The target is barstar, the small bacterial protein that inhibits the ribonuclease barnase. The site considered here combines a loop bearing proline, alanine and phenylalanine with an acidic helix, a second loop and nearby charged side chains.

Target sequence: MRTIRIDGTKIKDPVSFFDEFARVFGFPAFFGRNMDAWIDCMTNLDEEFNAVCVQPGELVCVALDGAADFKAQCPEMFQAFVECASFVNWRRLEIGEPAILVVSFNV

Starting design, a helical minibinder of 93 residues: NELASLSEEEAIELIEEAYEEAKERYGEDFELVELTEEVKEEMAERIQSVLKNPENLKEKLRRALAGAAGSEEDADKFGEVLSDKVKEKMAQQ

Modelled complex:
């Protein structure tokens, strides 16, 4: 399992949410900066072309620091993060692929 | 005979052609990220990576360029057009 830390104290709005994930995960320059694009990028973390890459069947743990600050500052983005992270796993399971995300936070 | 690789320049050319064809085919509802030089270079690198093992080419290209379109539907549209162009290029070996 590969653990990737996201500093939630830097997330204050949708722009900073996409900036931090794009920076930490090394999303490509063509990243569209919307939740559909975020879901796509996170769904494919077992592809070799990713800057943050895991082996097939391996998990990525998103360890969210400062989650209480993030949730307090930007509750709608926090909710979207939780829901879309779950949907990434569901989307993979729907086509017979293993889940890929673990999220870890304390609010 | 494996003539399967594309140069960066060839891949960029196919990206540009696929974008123009998708715009013509699907009209003003089709959205893709702006094709700056940096964007085209990164897309080209992903195409080159997919061609190392081109089984299921259409699906692999769609996944490799995931996040570039304004919706999942537009990603599928672009991936289909691009896949067809890559296949045509490969067939000219």
């Amino acid at each position: 399992m590969r653990t990737i830390r996201i500093d939630g104290t830097k997330i204050k709005d949708p722009v900073s949410f996409f900036d931090e994930f794009a920076r930490v995960f090394g999303f490509p320059a063509f990243f569209g900066r919307n939740m559909d694009a975020w879901i796509d990028c996170m769904t494919n973390l077992d592809e070799e072309f990713n800057a943050v890459c895991v082996q097939p069947g391996e998990l990525v743990c998103v360890a969210l620091d400062g989650a209480a600050d993030f949730k307090a500052q930007c509750p709608e983005m926090f909710q979207a993060f939780v829901e879309c992270a779950s949907f990434v796993n569901w989307r993979r399971l729907e086509i017979g692929e293993p889940a890929i995300l673990v999220v870890s936070f304390n609010v | 005979n494996e003539l399967a690789s594309l140069s960066e320049e060839e891949a960029i050319e196919l990206i540009e052609e696929a974008y123009e064809e998708a715009k013509e085919r699907y009209g003003e509802d089709f959205e893709l990220v702006e094709l700056t030089e940096e964007v085209k270079e990164e897309m080209a690198e992903r195409i080159q990576s997919v061609l190392k093992n081109p089984e299921n080419l259409k699906e692999k290209l769609r996944r490799a360029l995931a996040g570039a379109a304004g919706s999942e539907e537009d990603a599928d549209k672009f991936g289909e057009v691009l896949s067809d162009k890559v296949k045509e290029k490969m067939a000219q070996q």

All structures and binding outcomes described here are computed, not measured in a laboratory. Each candidate is made from the best design so far, called the parent. Target residues are labelled as such; all others belong to the binder.

Q: Arg46 in helix 2 rests against target Pro28, Phe30 and Phe49, and Gly67 in helix 3 shares a backbone hydrogen bond with target Gly32. Does a candidate with Arg46 to Leu and Gly67 to Leu retain less predicted affinity than the parent?

A: Yes, far less. It has no reliable bound structure. A shorter side chain at 46 or crowding at 67 could be responsible.

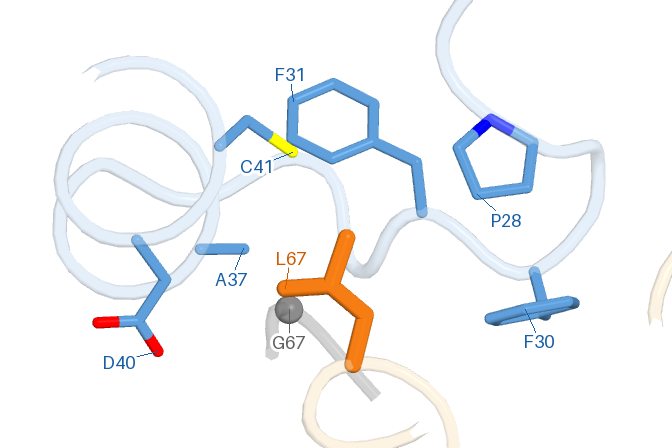
Gly67 to Leu near target Phe30, Ala37 and Asp40, with the old side chain gray, the new one orange and target residues blue. Dashes in these pictures mark polar contacts in a single prediction; some don't hold up in repeat predictions, and the text doesn't count them.

Q: Glu42 touches target Pro28, Ala29 and Phe30 and hydrogen-bonds to the target's Ala29 backbone. Arg63 forms salt bridges with target Glu47 and Glu97 and a backbone hydrogen bond to target Asn44. Weaker or stronger: the binder with Glu42 to Val and Arg63 to Tyr?

A: Much weaker, by prediction. Its placement is uncertain, but valine's side chain cannot hydrogen-bond and tyrosine lacks a positive charge, so both may matter.

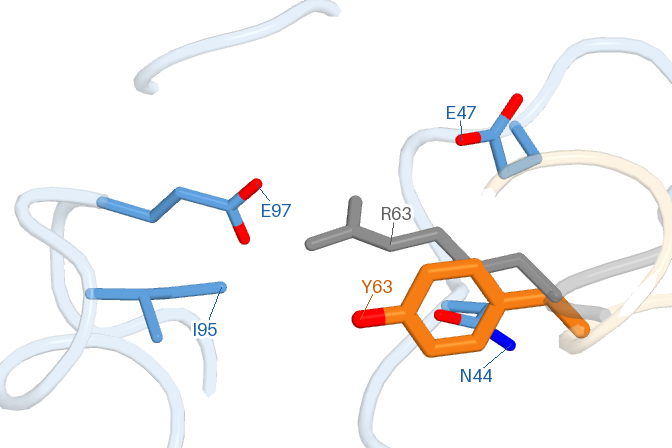
Arg63 to Tyr, laid onto the parent's pose, near target Asn44, Glu47 and Glu97.

Q: Ala66 in helix 3 sits against target Asp40. If Ala66 to Tyr were the only difference from the parent, would binding remain the same?

A: No, it is predicted to decrease. Tyrosine still touches target Asp40, but Val39 loses contact with target Ala29. The bulky ring may shift how the binder sits.

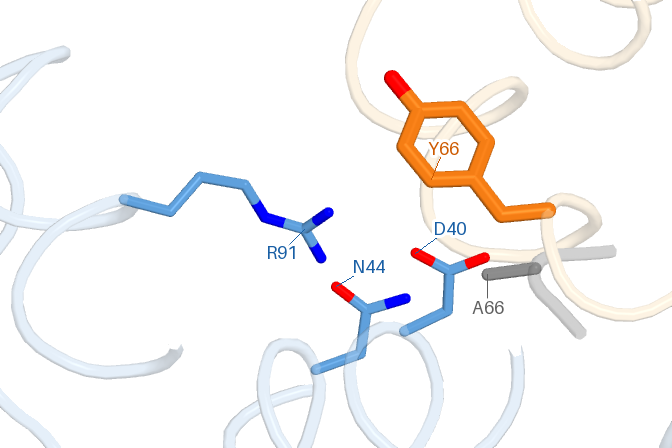
Ala66 to Tyr beside target Asp40, Asn44 and Arg91.

Q: Glu38, Ala64, Leu65 and Ala66 touch target Ala29, Phe49, Phe30 and Asp40, respectively. How do Glu38 to Leu, Ala64 to Leu, Leu65 to Tyr and Ala66 to Tyr look for binding?

A: Poor; modelled binding deteriorates. Both new leucines keep the old partners and Tyr66 also reaches target Arg91, but Tyr65 loses target Phe30 and Arg63 loses its bridge to target Glu47. The added bulk seems to disturb existing contacts.

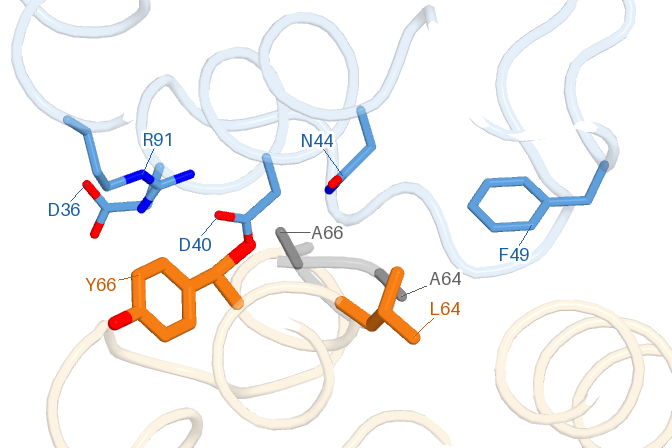
Ala66 to Tyr and Ala64 to Leu near target Asp40, Phe49 and Arg91, with the parent laid onto the candidate's pose.

Q: Glu42, in helix 2, hydrogen-bonds to the backbone of target Ala29. If Glu42 to His went into the binder, would the complex be more or less stable?

A: Less stable, as computed, with no well-defined docking. Histidine probably cannot match glutamate's reach and charge as a partner for a backbone NH.

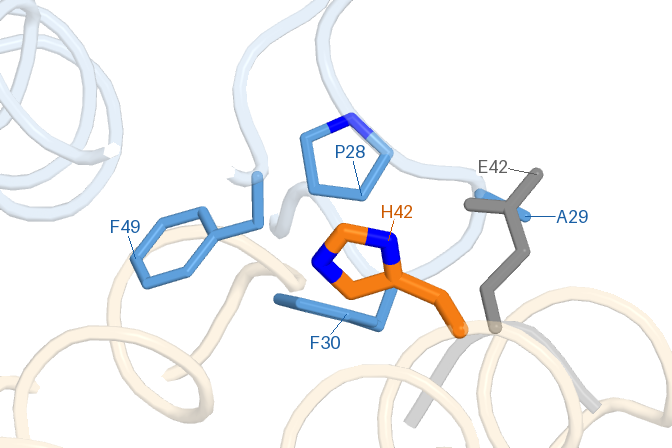
Glu42 to His, laid onto the parent's pose, beside target Pro28, Ala29 and Phe30.

Q: Arg46 and Leu65 meet target Phe30, Arg63 pairs with target Glu47 and Glu97, and Ala66 touches target Asp40. Does a candidate with Arg46 to Ile, Arg63 to Asn, Leu65 to Ser and Ala66 to Val retain less affinity than the parent?

A: Yes, far less is predicted. No dependable complex emerges, plausibly because nonpolar cover and charge pairing are reduced together.

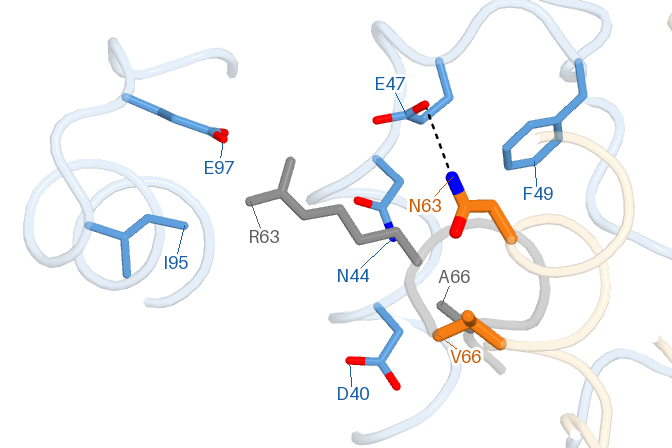
Arg63 to Asn and Ala66 to Val near target Asp40, Glu47 and Glu97.

Q: Glu42 lies along target Pro28, Ala29 and Phe30, and Ala66 adjoins target Asp40. Weaker or stronger: the binder with Glu42 to Lys and Ala66 to Ile?

A: Far weaker in the prediction, and its contacts are unresolved. Lysine's side chain cannot accept the hydrogen bond from target Ala29, and branched isoleucine may crowd the target's helix.

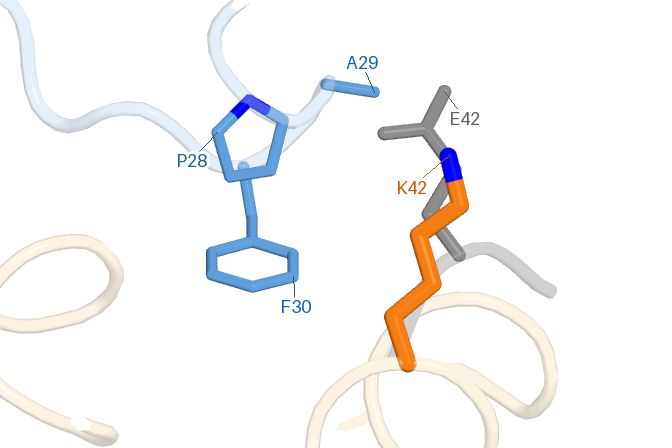
Glu42 to Lys beside target Pro28, Ala29 and Phe30.

Q: Arg46 and Ala64 touch target Phe49, Arg62 lies near the like-charged target Arg91, and Arg63 bridges to target Glu47 and Glu97. With Arg46 to Glu, Arg62 to Lys, Arg63 to Glu and Ala64 to Leu, would binding remain the same?

A: No, it is expected to fall sharply. The binder cannot be placed reliably. Repulsion between the new glutamates and this acidic site is a likely contributor.

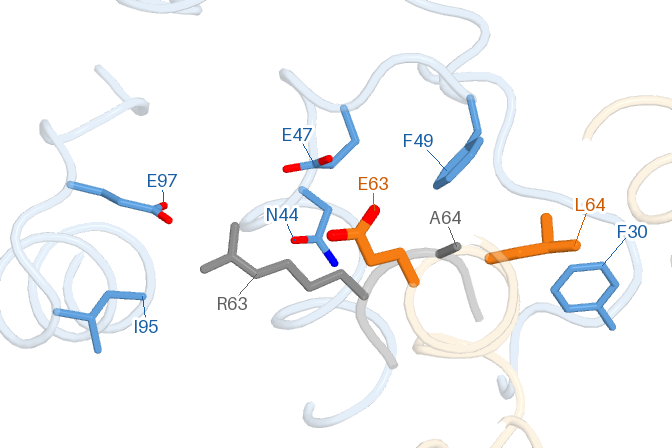
Arg63 to Glu and Ala64 to Leu near target Glu47, Phe49 and Glu97.

Q: Val33, in a loop, joins Glu42 and Arg46 around target Phe30, while Gly67 hydrogen-bonds to target Gly32. How do Val33 to Leu, Glu42 to Lys, Arg46 to Leu and Gly67 to Val look for binding?

A: Very poor; predicted binding drops steeply and the arrangement is uncertain. The mutations may jointly spoil the fit around the target's loop, though none can be singled out.

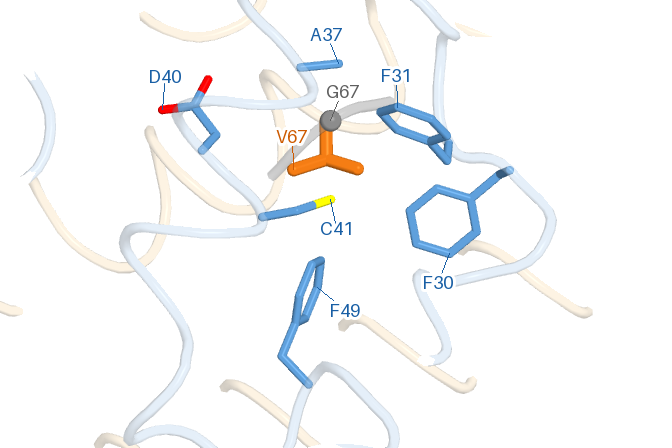
Gly67 to Val near target Phe30, Ala37, Asp40 and Cys41.

Q: Lys58, in helix 3, makes no lasting contact with the target. If Lys58 to Phe went into the binder, would the complex be more or less stable?

A: More stable, by prediction, and this candidate replaces the starting design as parent. Phe58 has no lasting target contact either, but Arg62, a turn along the helix, gains a salt bridge with target Asp40. The benefit appears indirect, perhaps through the positioning of helix 3.

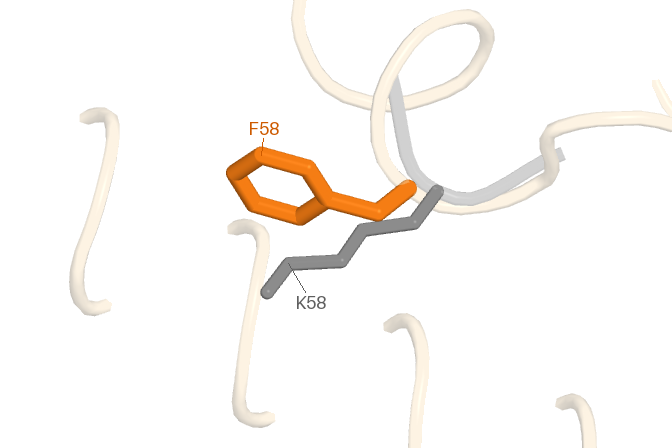
Lys58 to Phe, with no target residue close enough to be drawn.

Q: Val33 and Ala68 both lie against target Phe30. Does a candidate with Val33 to Glu and Ala68 to Ile retain less affinity than the parent?

A: Yes, its computed affinity is much lower. Ile68 keeps target Phe30 and Ser49 gains target Phe49, but Glu33 disengages and Glu42 no longer nestles against target Ala29. A charge probably suits the aromatic ring poorly, and bulk at 68 may add strain.

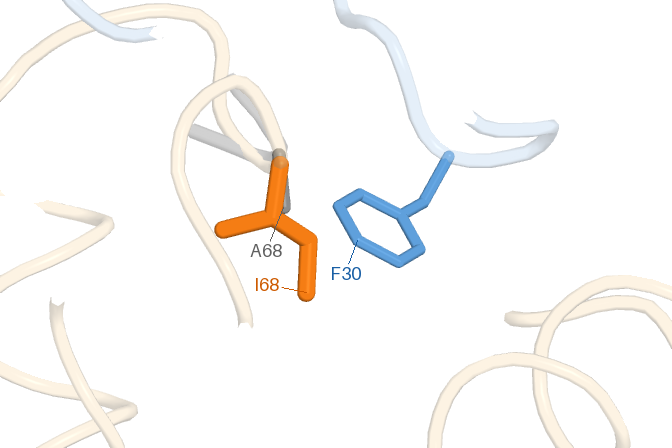
Ala68 to Ile beside target Phe30.

Q: Arg62 bridges to target Asp40, and Gly67 hydrogen-bonds to target Gly32. Weaker or stronger: the binder with Arg62 to Met and Gly67 to Asn?

A: Far weaker, as modelled. Met62 only grazes target Asp40, while Asn67 keeps the backbone bond and meets target Phe30 and Ala37. New contacts include a bridge from Lys52 to target Glu48, but Glu38 and Glu42 lose their packing against target Ala29, and Arg63 its bridge to target Glu47. Lost charge pairs and crowding at 67 may outweigh the gains.

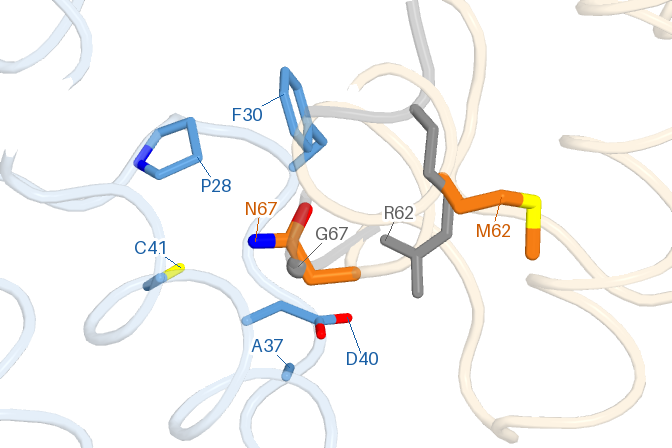
Gly67 to Asn and Arg62 to Met near target Phe30, Ala37 and Asp40.

Q: Neither Tyr19 in helix 1 nor Lys77 in helix 4 consistently touches the target. If Tyr19 to Lys and Lys77 to Arg were the only differences from the parent, would binding remain the same?

A: No, it is predicted to increase, and both mutations are carried forward. They stay off the interface, yet Ser49 meets target Phe49 and the Gly67 backbone hydrogen-bonds to target Asp40, while Glu42 loses packing against target Ala29. Added positive charge may suit the acidic target, but the contacts leave the cause unclear.

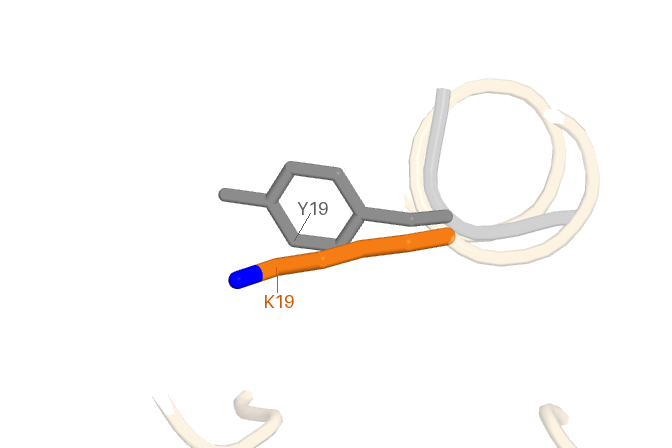
Tyr19 to Lys, with no target residue near enough to show.

Q: Val33 touches target Phe30, Arg63 now pairs with target Asp46, Glu47 and Glu97, and Ala66 rests on target Asp40, which Ala75 just brushes. How do Val33 to Met, Arg63 to Tyr, Ala66 to Arg and Ala75 to Asn look for binding?

A: Very poor; computed binding deteriorates greatly, leaving no trustworthy structure. Arginine at 66 may be too large, and apparently cannot make up for the charge removed at 63.

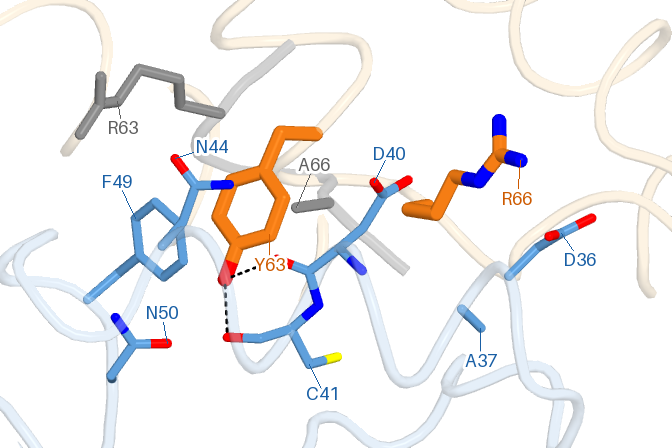
Arg63 to Tyr and Ala66 to Arg near target Asp40, Asn44 and Phe49.

Q: Met43 and Arg46 cover target Phe30, Arg62 lies near target Arg91, and Glu72 in helix 4 forms a salt bridge with that same arginine. With Met43 to Tyr, Arg46 to Phe, Arg62 to Gln and Glu72 to Arg, would the complex be more or less stable?

A: Much less stable in the prediction, with uncertain geometry. The new rings may crowd target Phe30, and Arg72 would likely repel target Arg91.

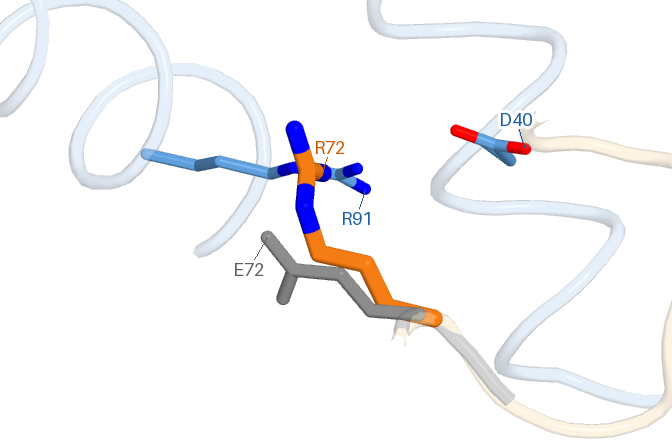
Glu72 to Arg, laid onto the parent's pose, near target Asp40 and Arg91.

Q: Met43 and Leu65 contact target Phe30, Arg62 neighbors target Arg91, and Ala66 touches target Asp40. Does a candidate with Met43 to Gly, Arg62 to Lys, Leu65 to Ile and Ala66 to Met retain less affinity than the parent?

A: Yes, far less is expected, and no clear binding mode appears. Glycine may leave a gap and loosen helix 2, while methionine again enlarges position 66.

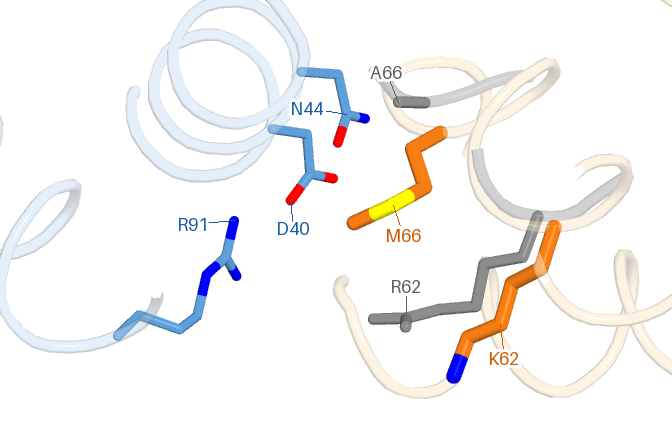
Ala66 to Met and Arg62 to Lys near target Asp40, Asn44 and Arg91.

Q: Val33 and Leu65 touch target Phe30, while Arg62 sits near target Arg91 and Glu72 pairs with it. Weaker or stronger: the binder with Val33 to Ile, Arg62 to Pro, Leu65 to Met and Glu72 to Lys?

A: Weaker, by prediction. Ile33 holds target Phe30, but Met65 hardly reaches it, Pro62 has no regular partner, and Lys72 faces the like charge of target Arg91. Elsewhere, Arg46 gains a hydrogen bond to target Asn50 and Gly67 loses its bond to target Asp40, among other shifts. Charge reversal, looser packing and proline within a helix are all plausible costs.

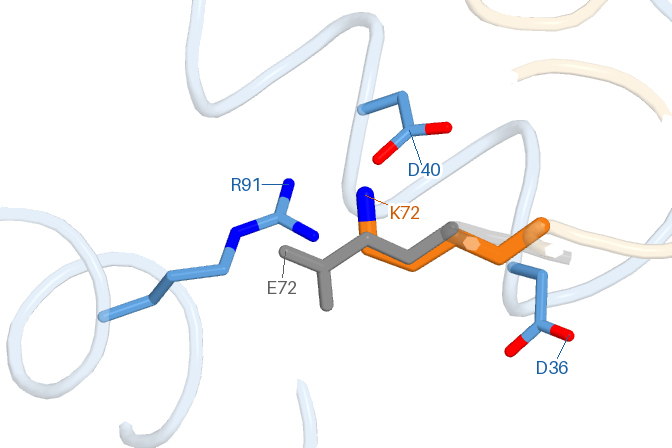
Glu72 to Lys near target Asp36, Asp40 and Arg91.

Q: Ser49 in helix 2 touches target Phe49, Ala66 touches target Asp40, and the Gly67 backbone bonds to target Gly32 and Asp40; Glu88 in helix 4 has no consistent partner. With Ser49 to Phe, Ala66 to Gly, Gly67 to Ala and Glu88 to Lys, would binding remain the same?

A: No, it is predicted to increase greatly, and this candidate becomes the parent. The binder's Phe49 lies against target Glu48 and Phe49. Gly66 only skims target Asp40, Ala67 keeps the bond to target Gly32 and meets target Ala37, and Lys88 stays off the interface. The backbones of Arg63 and Ala69 gain hydrogen bonds to target Asn44 and Asn34, respectively. Aromatic packing, closer seating of helix 3 and a more positive charge may each help, but their shares cannot be separated.

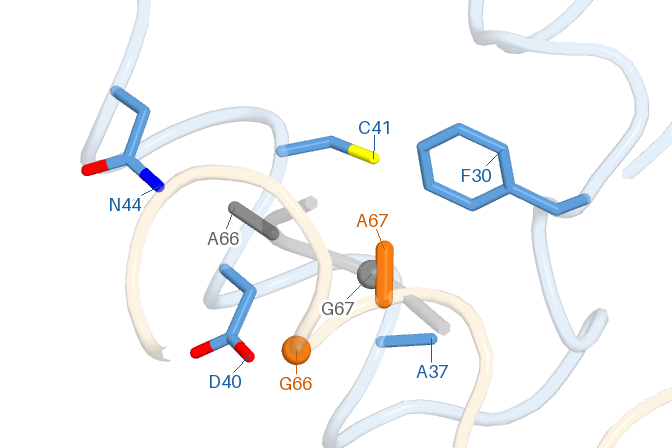
Gly67 to Ala and Ala66 to Gly near target Phe30, Ala37 and Asp40.

Q: Arg63 bridges to target Glu47 and Glu97, and its backbone bonds to target Asn44. How does Arg63 to His look for binding?

A: Poor; predicted binding deteriorates, so the parent stays. The backbone bond survives but the salt bridges disappear, probably because histidine is shorter and mostly uncharged.

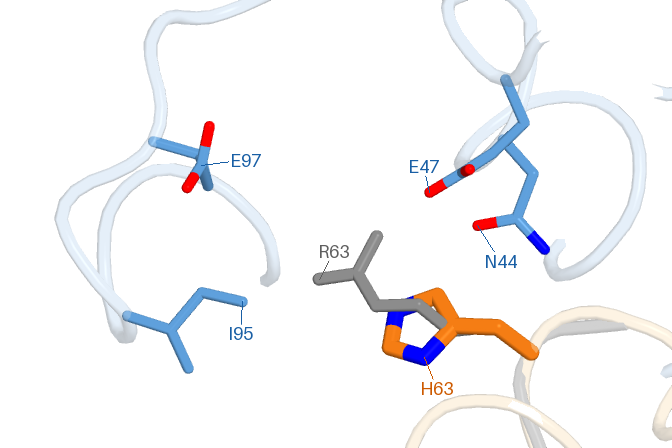
Arg63 to His near target Asn44, Glu47 and Glu97.

The best design overall carries Tyr19 to Lys, Ser49 to Phe, Lys58 to Phe, Ala66 to Gly, Gly67 to Ala, Lys77 to Arg and Glu88 to Lys. It is predicted to bind far better than the starting design, with a confidently modelled interface.

Final sequence: NELASLSEEEAIELIEEAKEEAKERYGEDFELVELTEEVKEEMAERIQFVLKNPENLFEKLRRALGAAAGSEEDADRFGEVLSDKVKKKMAQQ

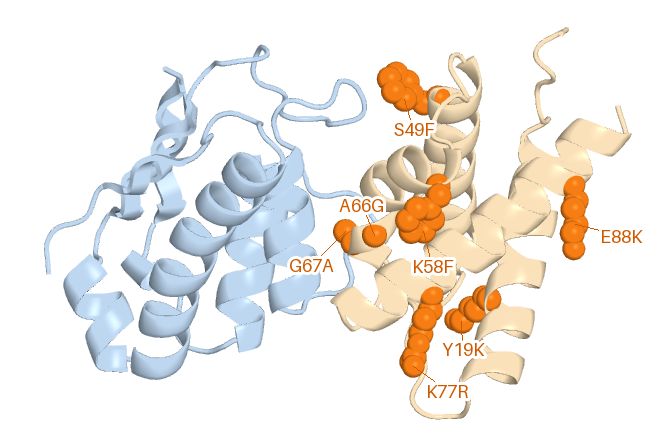
The whole final complex, with the target pale blue, the binder pale orange and side chains that differ from the start as orange spheres.

The predictions favor a binder that surrounds target Phe30 with nonpolar side chains, here Val33, Val39, Met43, Leu65 and Ala68, together with the long side chain of Arg46. Arg46, Ala64 and an aromatic residue at binder position 49 cover target Phe49. Among polar positions, single mutations support glutamate at 42, for the backbone of target Ala29, and arginine at 63, for target Glu47 and Glu97. The best design also keeps Arg62, paired with target Asp40, and Glu72, although these are changed only alongside other mutations.

Where helix 3 approaches the target's backbone, the predictions favor very small residues, with Gly66 and Ala67 in the best combination. Positions outside the interface matter too: Phe58 improves predicted binding on its own, and extra positive charge accompanies the other gains. The predictions argue against bulk at 66, anything larger than alanine at 67, polar replacements for the nonpolar residues around target Phe30, and charge reversal at 42, 46, 63 or 72, with most of these warnings inferred from combined mutations.